Student: This target patch looks awkward. Its strands show large aromatic side chains, Y19, Y31 and W64, but charges of both signs sit among them: R34, R57, D60 and D66, with E24 and R25 on a nearby loop. A binder has to cover greasy rings without burying a charge badly. The target is a bacterial Ig-like domain-containing protein from an Elusimicrobiota bacterium, and the binder is a 77-residue minibinder. Here are the two chains.

Target sequence: MPKILEREQFNATQLSVDYPQQGERVISPQYTLRLSAPEGAKNVEVSIDQGDWRCCRQADGHWWYDWSGYDNGEHEIVARIETQEGGKISSEPHEFFVQL
Starting binder: SSSADELIRLLEEREYDAARRLLEERFRAAAEDEEALVELYQQVQAAMARPGASGEDLKLLFEFHERVRDQYRRLRQ

Structure prediction before any mutation:
């Protein structure tokens, strides 16, 4: 039986915003986001507060985005990757709070 | 020079054992002091966000980011 080998080679559960943690209170004026993505992902991007998609940099087995210039209050991050077929897969919204 | 400057200097020199010892010492000194934990958290974040931070820098710094944040939350219950 030819399994579709579960198309989940790039499944959304392997794409996550690791930090800030869900519900984390960010208490610094700058914060380096950390994300995890499936092995072989070529591009990881984040949208913060429904803003423009920004490229993350890959290092040490993770993806990172240096974030600054933000206001106090609630924020959300969505991550996305490009699939081998050219489509995009997005994470669930990831919510946290800034309290400087 | 500020406390973040010494940490950053060690990281730029790739002195990871010394950088870890410095972070351990600062964490121990701050562990029961909310204001000191906030200051350490900010030092770690500044080092992570600097231009040129390497993957090895980030690995070490993020470990302490987690430890400081967790201790801060514990003190606030």
């Amino acid at each position: 039986m030819p399994k579709i080998l579960e198309r989940e080679q790039f499944n959304a559960t392997q794409l996550s915003v690791d930090y800030p943690q869900q519900g984390e209170r960010v208490i610094s004026p700058q914060y380096t986001l950390r994300l995890s993505a499936p092995e072989g992902a070529k591009n990881v991007e984040v949208s913060i507060d429904q803003g423009d998609w920004r490229c993350c940099r890959q290092a040490d087995g993770h993806w990172w985005y240096d974030w600054s210039g933000y206001d106090n209050g609630e924020h959300e991050i969505v991550a996305r990757i490009e699939t081998q077929e050219g489509g995009k897969i997005s994470s669930e919204p990831h919510e946290f709070f800034v309290q400087l | 020079s500020s406390s973040a400057d010494e940490l950053i200097r060690l990281l730029e020199e790739r002195e990871y054992d010394a950088a870890r010892r410095l972070l351990e010492e600062r964490f121990r000194a701050a562990a029961e002091d909310e204001e000191a934990l906030v200051e350490l958290y900010q030092q770690v974040q500044a080092a992570m966000a600097r231009p040129g931070a390497s993957g090895e820098d980030l690995k070490l710094l993020f470990e302490f980011h987690e430890r400081v944040r967790d201790q801060y939350r514990r003190l606030r219950q």

Tutor: One caution first: every structure and every binding effect we discuss is computed, not measured in a laboratory. In the starting model, helices 3 and 4 of the binder do the work. On helix 4, F62 lies against the target's Y19, R34 and W64, and L58 also covers W64. On helix 3, V38 and Y41 meet the target's I27, while Q45 reaches Y31 and T32. Each round changes the best design so far, which we call the baseline.

Student: The first round combines A49Y, H65F and Y72I. What did the old residues touch?

Tutor: A49 on helix 3 touches the target's Q30. On helix 4, H65 packs against Y31 and hydrogen-bonds to it, and Y72 rests on I27. Together, the three substitutions are predicted to diminish binding, so the baseline stays. The model finds no reliable placement for the changed binder, so there are no new contacts to interpret, and no single substitution can be blamed.

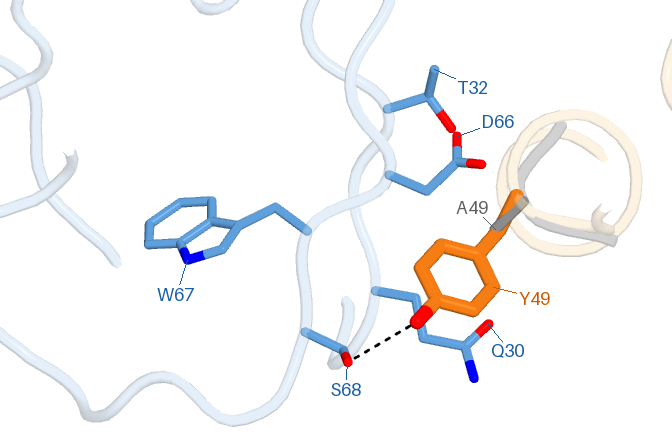
A49Y beside the target's Q30, T32, D66, W67 and S68, with the old side chain in gray, the new one in orange and the target's residues in blue. Here and below, any dashes link polar atoms that lie close in one sampled model; the discussion ignores those that don't recur across predictions.

Student: Next is Y41E alone, on helix 3. The tyrosine hydrogen-bonds to the target's E24 and packs on I27 and S28. What does a glutamate do there?

Tutor: It is computed to be strongly favorable, and Y41E joins the baseline. Yet E41 keeps only the packing on I27. Nearby, Q45 gains contact with Q30, while Q42 loses its hydrogen bond to the backbone of I27, and A49 and K59 lose their contacts with Q30 and D60. The contact list doesn't explain so large a gain.

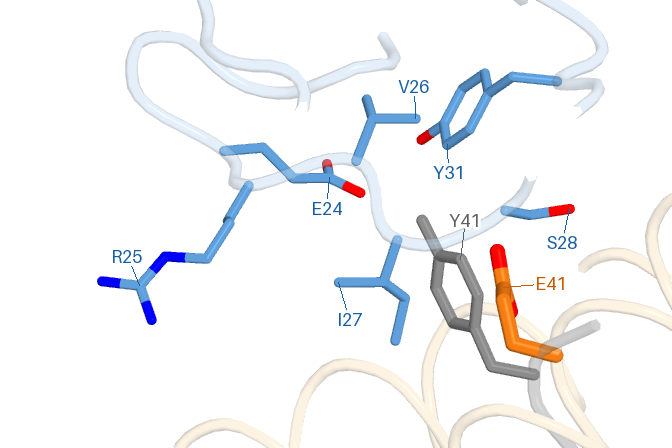
Y41E beside the target's E24, R25, V26, I27, S28 and Y31.

Student: Now A49E. In the new baseline, what is A49 near?

Tutor: It packs on the target's D66. With glutamate there, the modelled interface deteriorates badly, and the alanine stays. No reliable placement emerges for E49. A likely reason is charge: the substitution brings a second negative group towards D66.

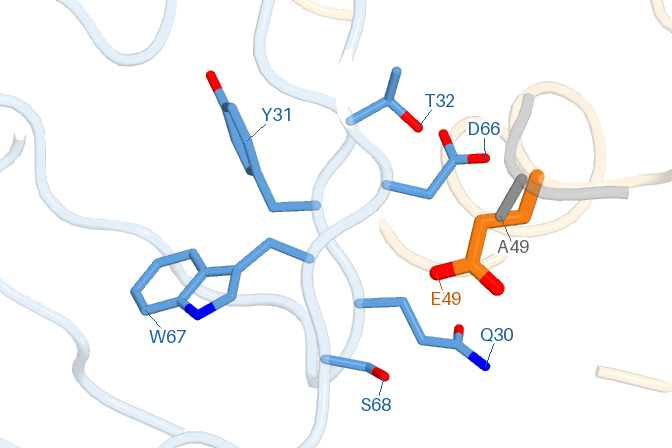
A49E beside the target's Q30, Y31, T32, D66, W67 and S68.

Student: Then F62W, on helix 4. F62 touches the target's Y19, R34 and W64. Does a bigger aromatic ring cover more?

Tutor: It does touch more, but it is computed to be highly unfavorable, so F62 stays. W62 keeps all three contacts and adds Y31. My inference is that the space suits phenylalanine's size, and the bulkier ring fits only at a cost elsewhere. Counting contacts would have misled us.

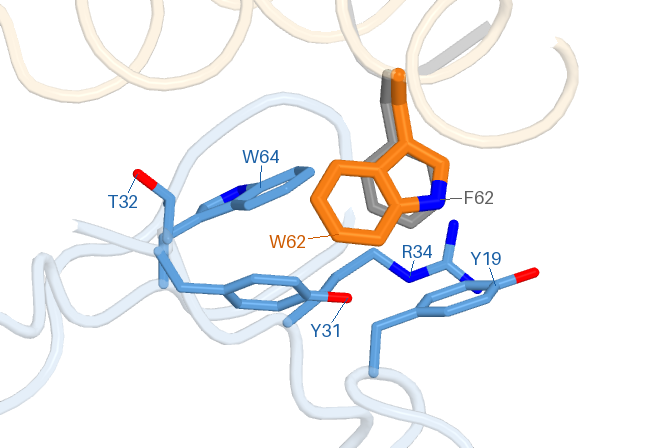
F62W beside the target's Y19, Y31, T32, R34 and W64.

Student: One turn along the same helix, E66T replaces a glutamate that packs on the target's Y19 and hydrogen-bonds to it.

Tutor: That round leaves predicted binding about where it was, and the baseline is kept. T66 still packs on Y19 but loses the hydrogen bond, which suggests that this bond contributes little in the model.

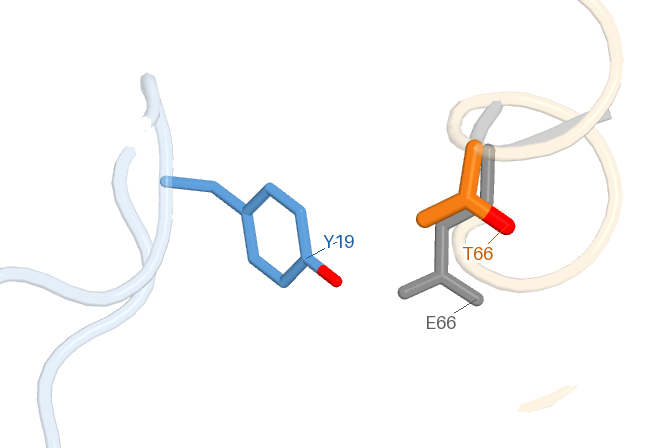
E66T beside the target's Y19.

Student: The next round joins E41T, E66Y and R73L. So E41 loses its charge, E66 becomes aromatic and R73 becomes greasy.

Tutor: Before the change, E41 packs on the target's I27, E66 packs on and hydrogen-bonds to Y19, and R73 only grazes Q21. The combination is predicted to diminish binding severely, and none of it is carried forward. The model gives no dependable pose, so the contacts can't say which substitution does the harm.

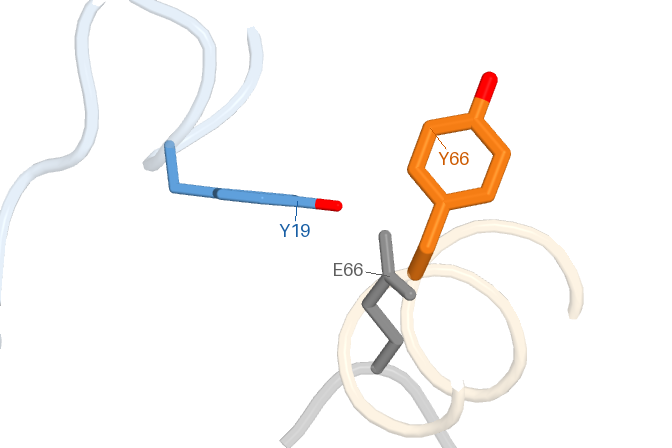
E66Y beside the target's Y19.

Student: What about E41D, A46F and F62I together? E41 sits on I27, A46 has only slight contact with Q30, and F62 covers Y19, R34 and W64.

Tutor: The modelled interface deteriorates, and the baseline stands. D41 now hydrogen-bonds to the target's S28, and F46 gains almost nothing at Q30. Elsewhere, the backbone of Q45 bonds to Q30, and H65 bonds to E24. But I62 touches only Y19. Losing the ring's cover over R34 and W64 may outweigh the new polar contacts, though three substitutions changed at once.

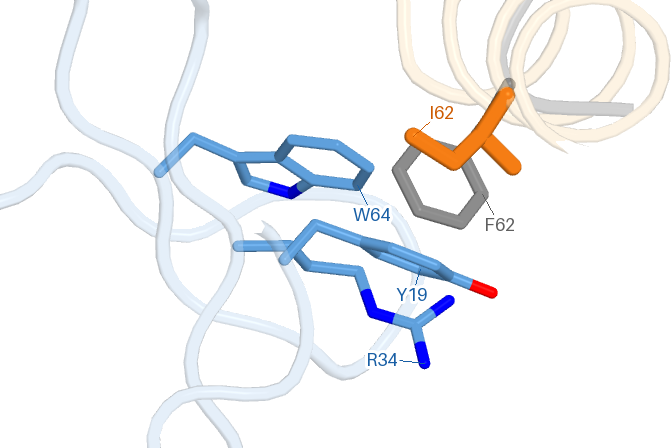
F62I beside the target's Y19, R34 and W64.

Student: Another group: Q42A, A46K and Y72M. Where do those residues sit?

Tutor: Q42 packs on the target's S28 and P29, A46 lies at the edge near Q30, and Y72 packs on I27. This round is computed to be highly unfavorable, so all three are dropped. A42 has only a trace of contact with S28, K46 does no more than A46 did, and M72 still reaches I27. E41 and Q45 also lose their contacts with I27 and S28. Shortening Q42 probably thins the cover over this loop, but the round doesn't isolate it.

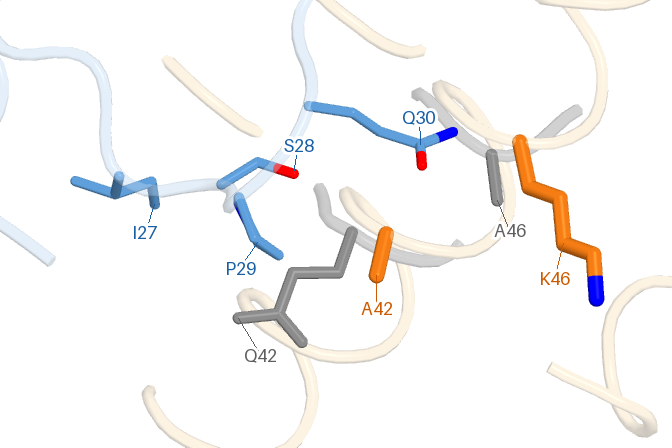
Q42A and A46K beside the target's I27, S28, P29 and Q30.

Student: R73H is a single substitution near the end of helix 4. The arginine hardly meets the target's Q21.

Tutor: Predicted binding is essentially unchanged, and R73 remains. H73 makes an equally faint contact, now with R25. A residue that contributes so little can probably change without much consequence.

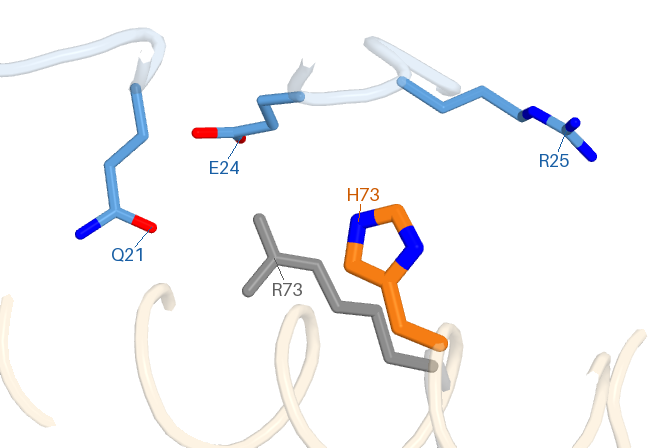
R73H beside the target's Q21, E24 and R25.

Student: Now Q45S, L58M and F62Y, which change both helices.

Tutor: Those are busy positions. Q45 packs on the target's S28, Q30 and Y31 and hydrogen-bonds to the backbone of T32. L58 covers W64, and F62 spans Y19, R34 and W64. The three together are predicted to diminish binding greatly, so the baseline keeps its old residues. With no trustworthy placement for the new ones, the contacts leave the cause open.

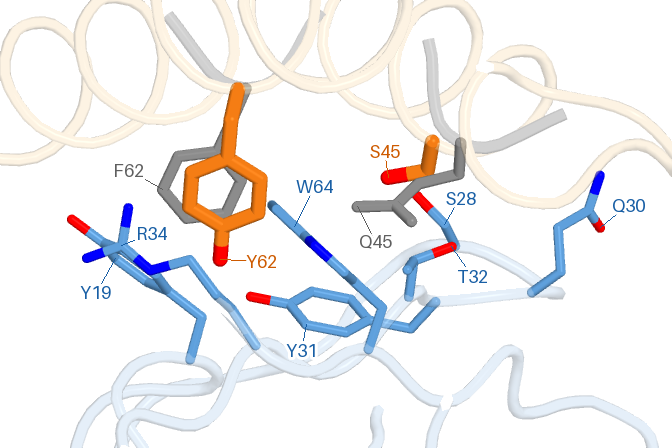
F62Y and Q45S beside the target's Y19, S28, Q30, Y31, T32, R34 and W64.

Student: E41H, F62D and R69W come next. E41 touches I27, F62 has its three usual neighbors, and R69 packs on the target's E24. D62 could pair with R34, couldn't it?

Tutor: It does, and still the modelled interface deteriorates, so the baseline holds. D62 forms a salt bridge with R34 and hydrogen bonds to Y19, but it also lies near the target's D60, a like charge. H41 moves to Q21 and E24, and W69 spreads over Q21, G23 and E24. The whole binder shifts, and V38 loses I27. Perhaps an acidic group suits this aromatic spot poorly, but the shift and the companion substitutions blur the picture.

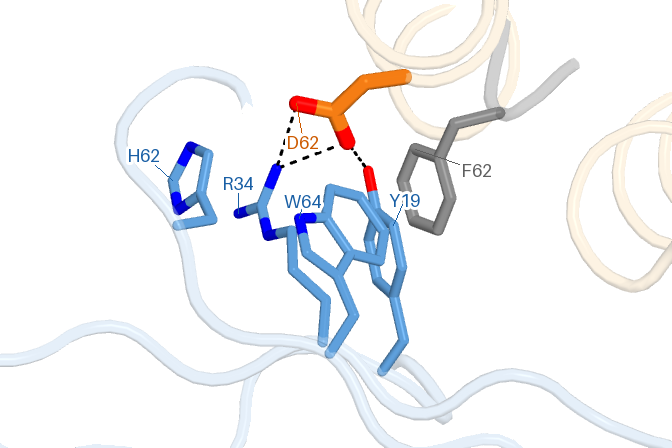
F62D beside the target's Y19, R34 and W64.

Student: Back to position 66 with E66R, a reversal of charge. The glutamate packs on Y19 and hydrogen-bonds to it.

Tutor: This one is predicted to boost binding, and E66R enters the baseline. R66 still packs on the target's Y19, and it adds a hydrogen bond to Q21 and a salt bridge with E24. K59 regains D60, while Q45 loses S28. The likely reason is that a positive side chain suits the neighborhood of E24 better than a negative one.

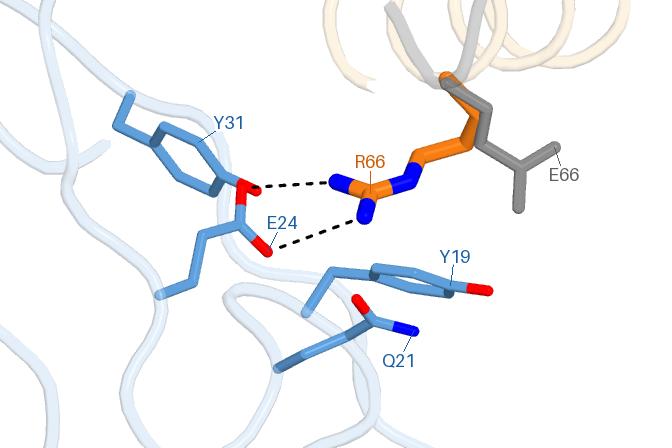
E66R beside the target's Y19, Q21, E24 and Y31.

Student: G55A adds only a methyl group at the start of helix 4, where G55 lightly brushes the target's A59 and D60.

Tutor: Small as it is, it is computed to be highly unfavorable, and the glycine stays. A55 packs on D60, but M48 loses W64 and K59 loses D60, while R66 ends up near the like-charged R34. I infer that there is little spare room here, so even a methyl group disturbs its surroundings.

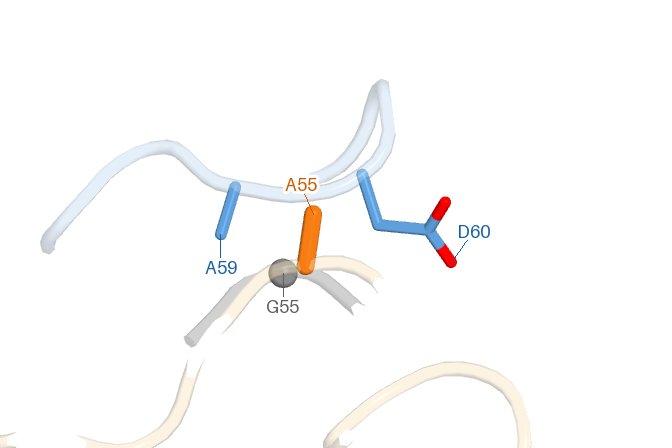
G55A beside the target's A59 and D60.

Student: Then V38W, Q42E and F62T. V38 packs on I27, Q42 on S28 and P29, and F62 on Y19, R34 and W64.

Tutor: As a set, they make the modelled interface much worse, and the baseline is unchanged. The model offers no reliable pose. Threonine can't replace phenylalanine's aromatic surface, which may matter, but the other two substitutions could share the blame.

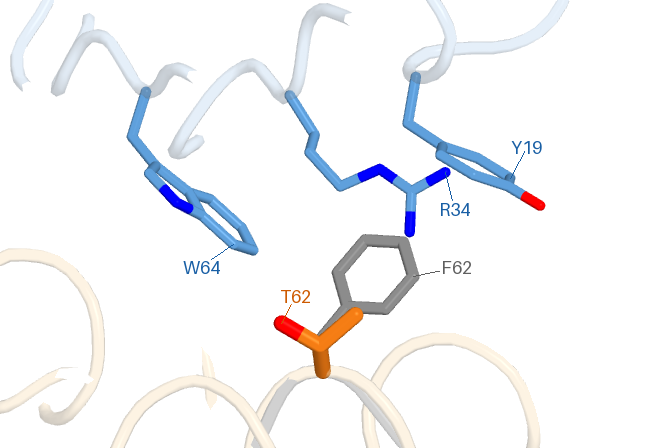
F62T, laid onto the earlier design's pose, beside the target's Y19, R34 and W64.

Student: K59R keeps the positive charge on helix 4. The lysine packs on the target's D60.

Tutor: The effect is computed to be neutral, so this round isn't carried forward. R59 packs on D60 and forms a salt bridge with it, R69 gains a hydrogen bond to Q21, and R66 sits near the like-charged R34. Either positive residue seems able to answer D60.

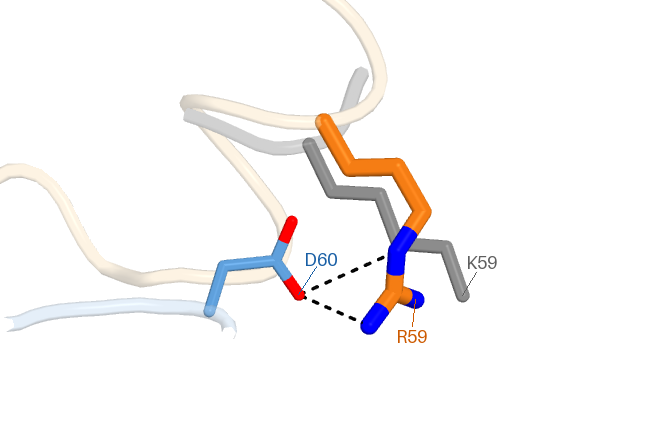
K59R beside the target's D60.

Student: K59R returns in the next round, along with S2P and Q42T. Does S2 touch the target at all?

Tutor: Not in any lasting way. It lies on helix 1, while Q42 packs on the target's S28 and P29, and K59 on D60. The trio is predicted to boost binding, and all three substitutions join the baseline. P2 still has no steady contact with the target, T42 keeps P29 but not S28, and R59 pairs with D60. R69 also bonds to Q21. K59R alone made little difference, so the gain depends on S2P, Q42T or the combination. The contacts don't tell us which.

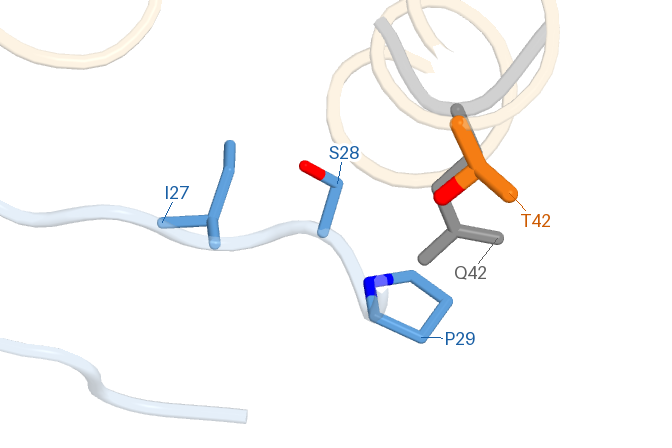
Q42T beside the target's I27, S28 and P29.

Student: With that baseline, the next group is Q45R, A46L and R59E.

Tutor: Q45 packs on the target's Q30 and Y31 and hydrogen-bonds to the backbone of T32. A46 barely meets Q30, and R59 holds D60 through a salt bridge. Changing all three is predicted to diminish binding severely, so none is kept. No dependable pose results. R59E would set like charges against each other at D60, a plausible problem, but the round can't separate it from the others.

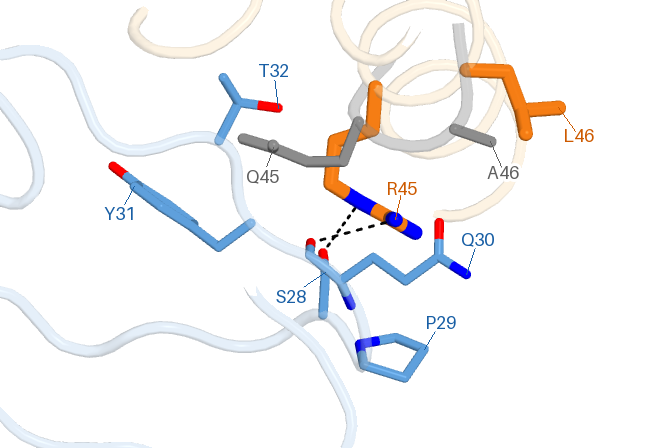
Q45R and A46L beside the target's S28, P29, Q30, Y31 and T32.

Student: L58A trims the leucine that packs on the target's W64.

Tutor: The modelled interface deteriorates sharply, and L58 stays. A58 still touches W64, but M48 loses its own contact there. The smaller side chain probably leaves too little greasy surface over the tryptophan.

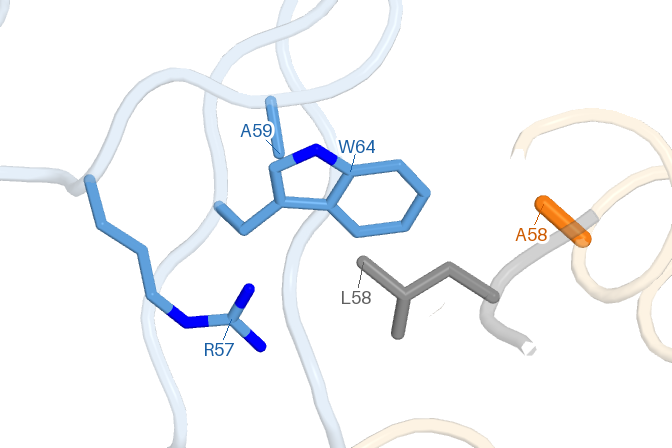
L58A beside the target's R57, A59 and W64.

Student: And M48G? That methionine packs on T32 and W64, and its backbone hydrogen-bonds to the target's R57.

Tutor: It is computed to be highly unfavorable, so M48 remains. G48 has only faint contact with T32, R57 and D66. Q45, F62 and H65 pick up S28, T32 and Y19, but F62 loses R34. Those gains don't make up the loss, probably because glycine has no side chain to cover W64.

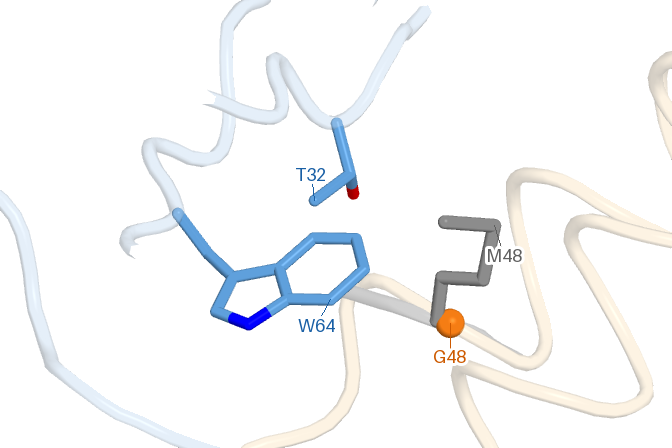
M48G beside the target's T32 and W64.

Student: So which design do we finish with?

Tutor: The baseline from the round with S2P, Q42T and K59R is the overall best. It also carries Y41E and E66R, and its predicted binding is far better than the starting design's.

Final binder: SPSADELIRLLEEREYDAARRLLEERFRAAAEDEEALVELETQVQAAMARPGASGEDLRLLFEFHRRVRDQYRRLRQ

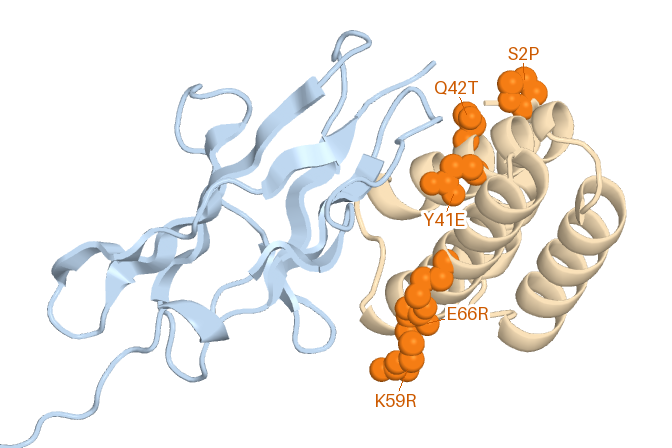
The whole final complex, with the target in pale blue, the binder in pale orange and the side chains that differ from the start as orange spheres.

Student: What does this target want from a binder, then?

Tutor: The predictions favor a greasy center that fits closely. F62 should stay phenylalanine: tryptophan alone fails badly, and I, Y, D and T all sit in losing groups. L58 and M48 should keep enough bulk to cover the target's W64, since cutting either back is costly. Positions 49 and 55 favor small residues: A49E and G55A each do great harm alone, and A49Y appears in a losing group.

Around that center, charge should match the target. Arginine at 66 is favored near E24, although in the final model R69 makes the salt bridge there and R66 lies close to R34. Lysine and arginine serve about equally at 59, opposite D60, and glutamate there belongs to a losing group. At 41, glutamate is clearly favored, though the contacts don't say why.

Some advice must stay tentative. Keeping Q45, with its bond to the backbone of T32, looks sensible, as do V38 and Y72 against I27 and H65 against Y31, but their replacements were only tried in groups. Threonine at 42 came with a gain it may not have caused. Position 73 tolerates histidine. Above all, avoid oversized rings at 62, added bulk at 49 or 55, and negative charge facing D60 or D66.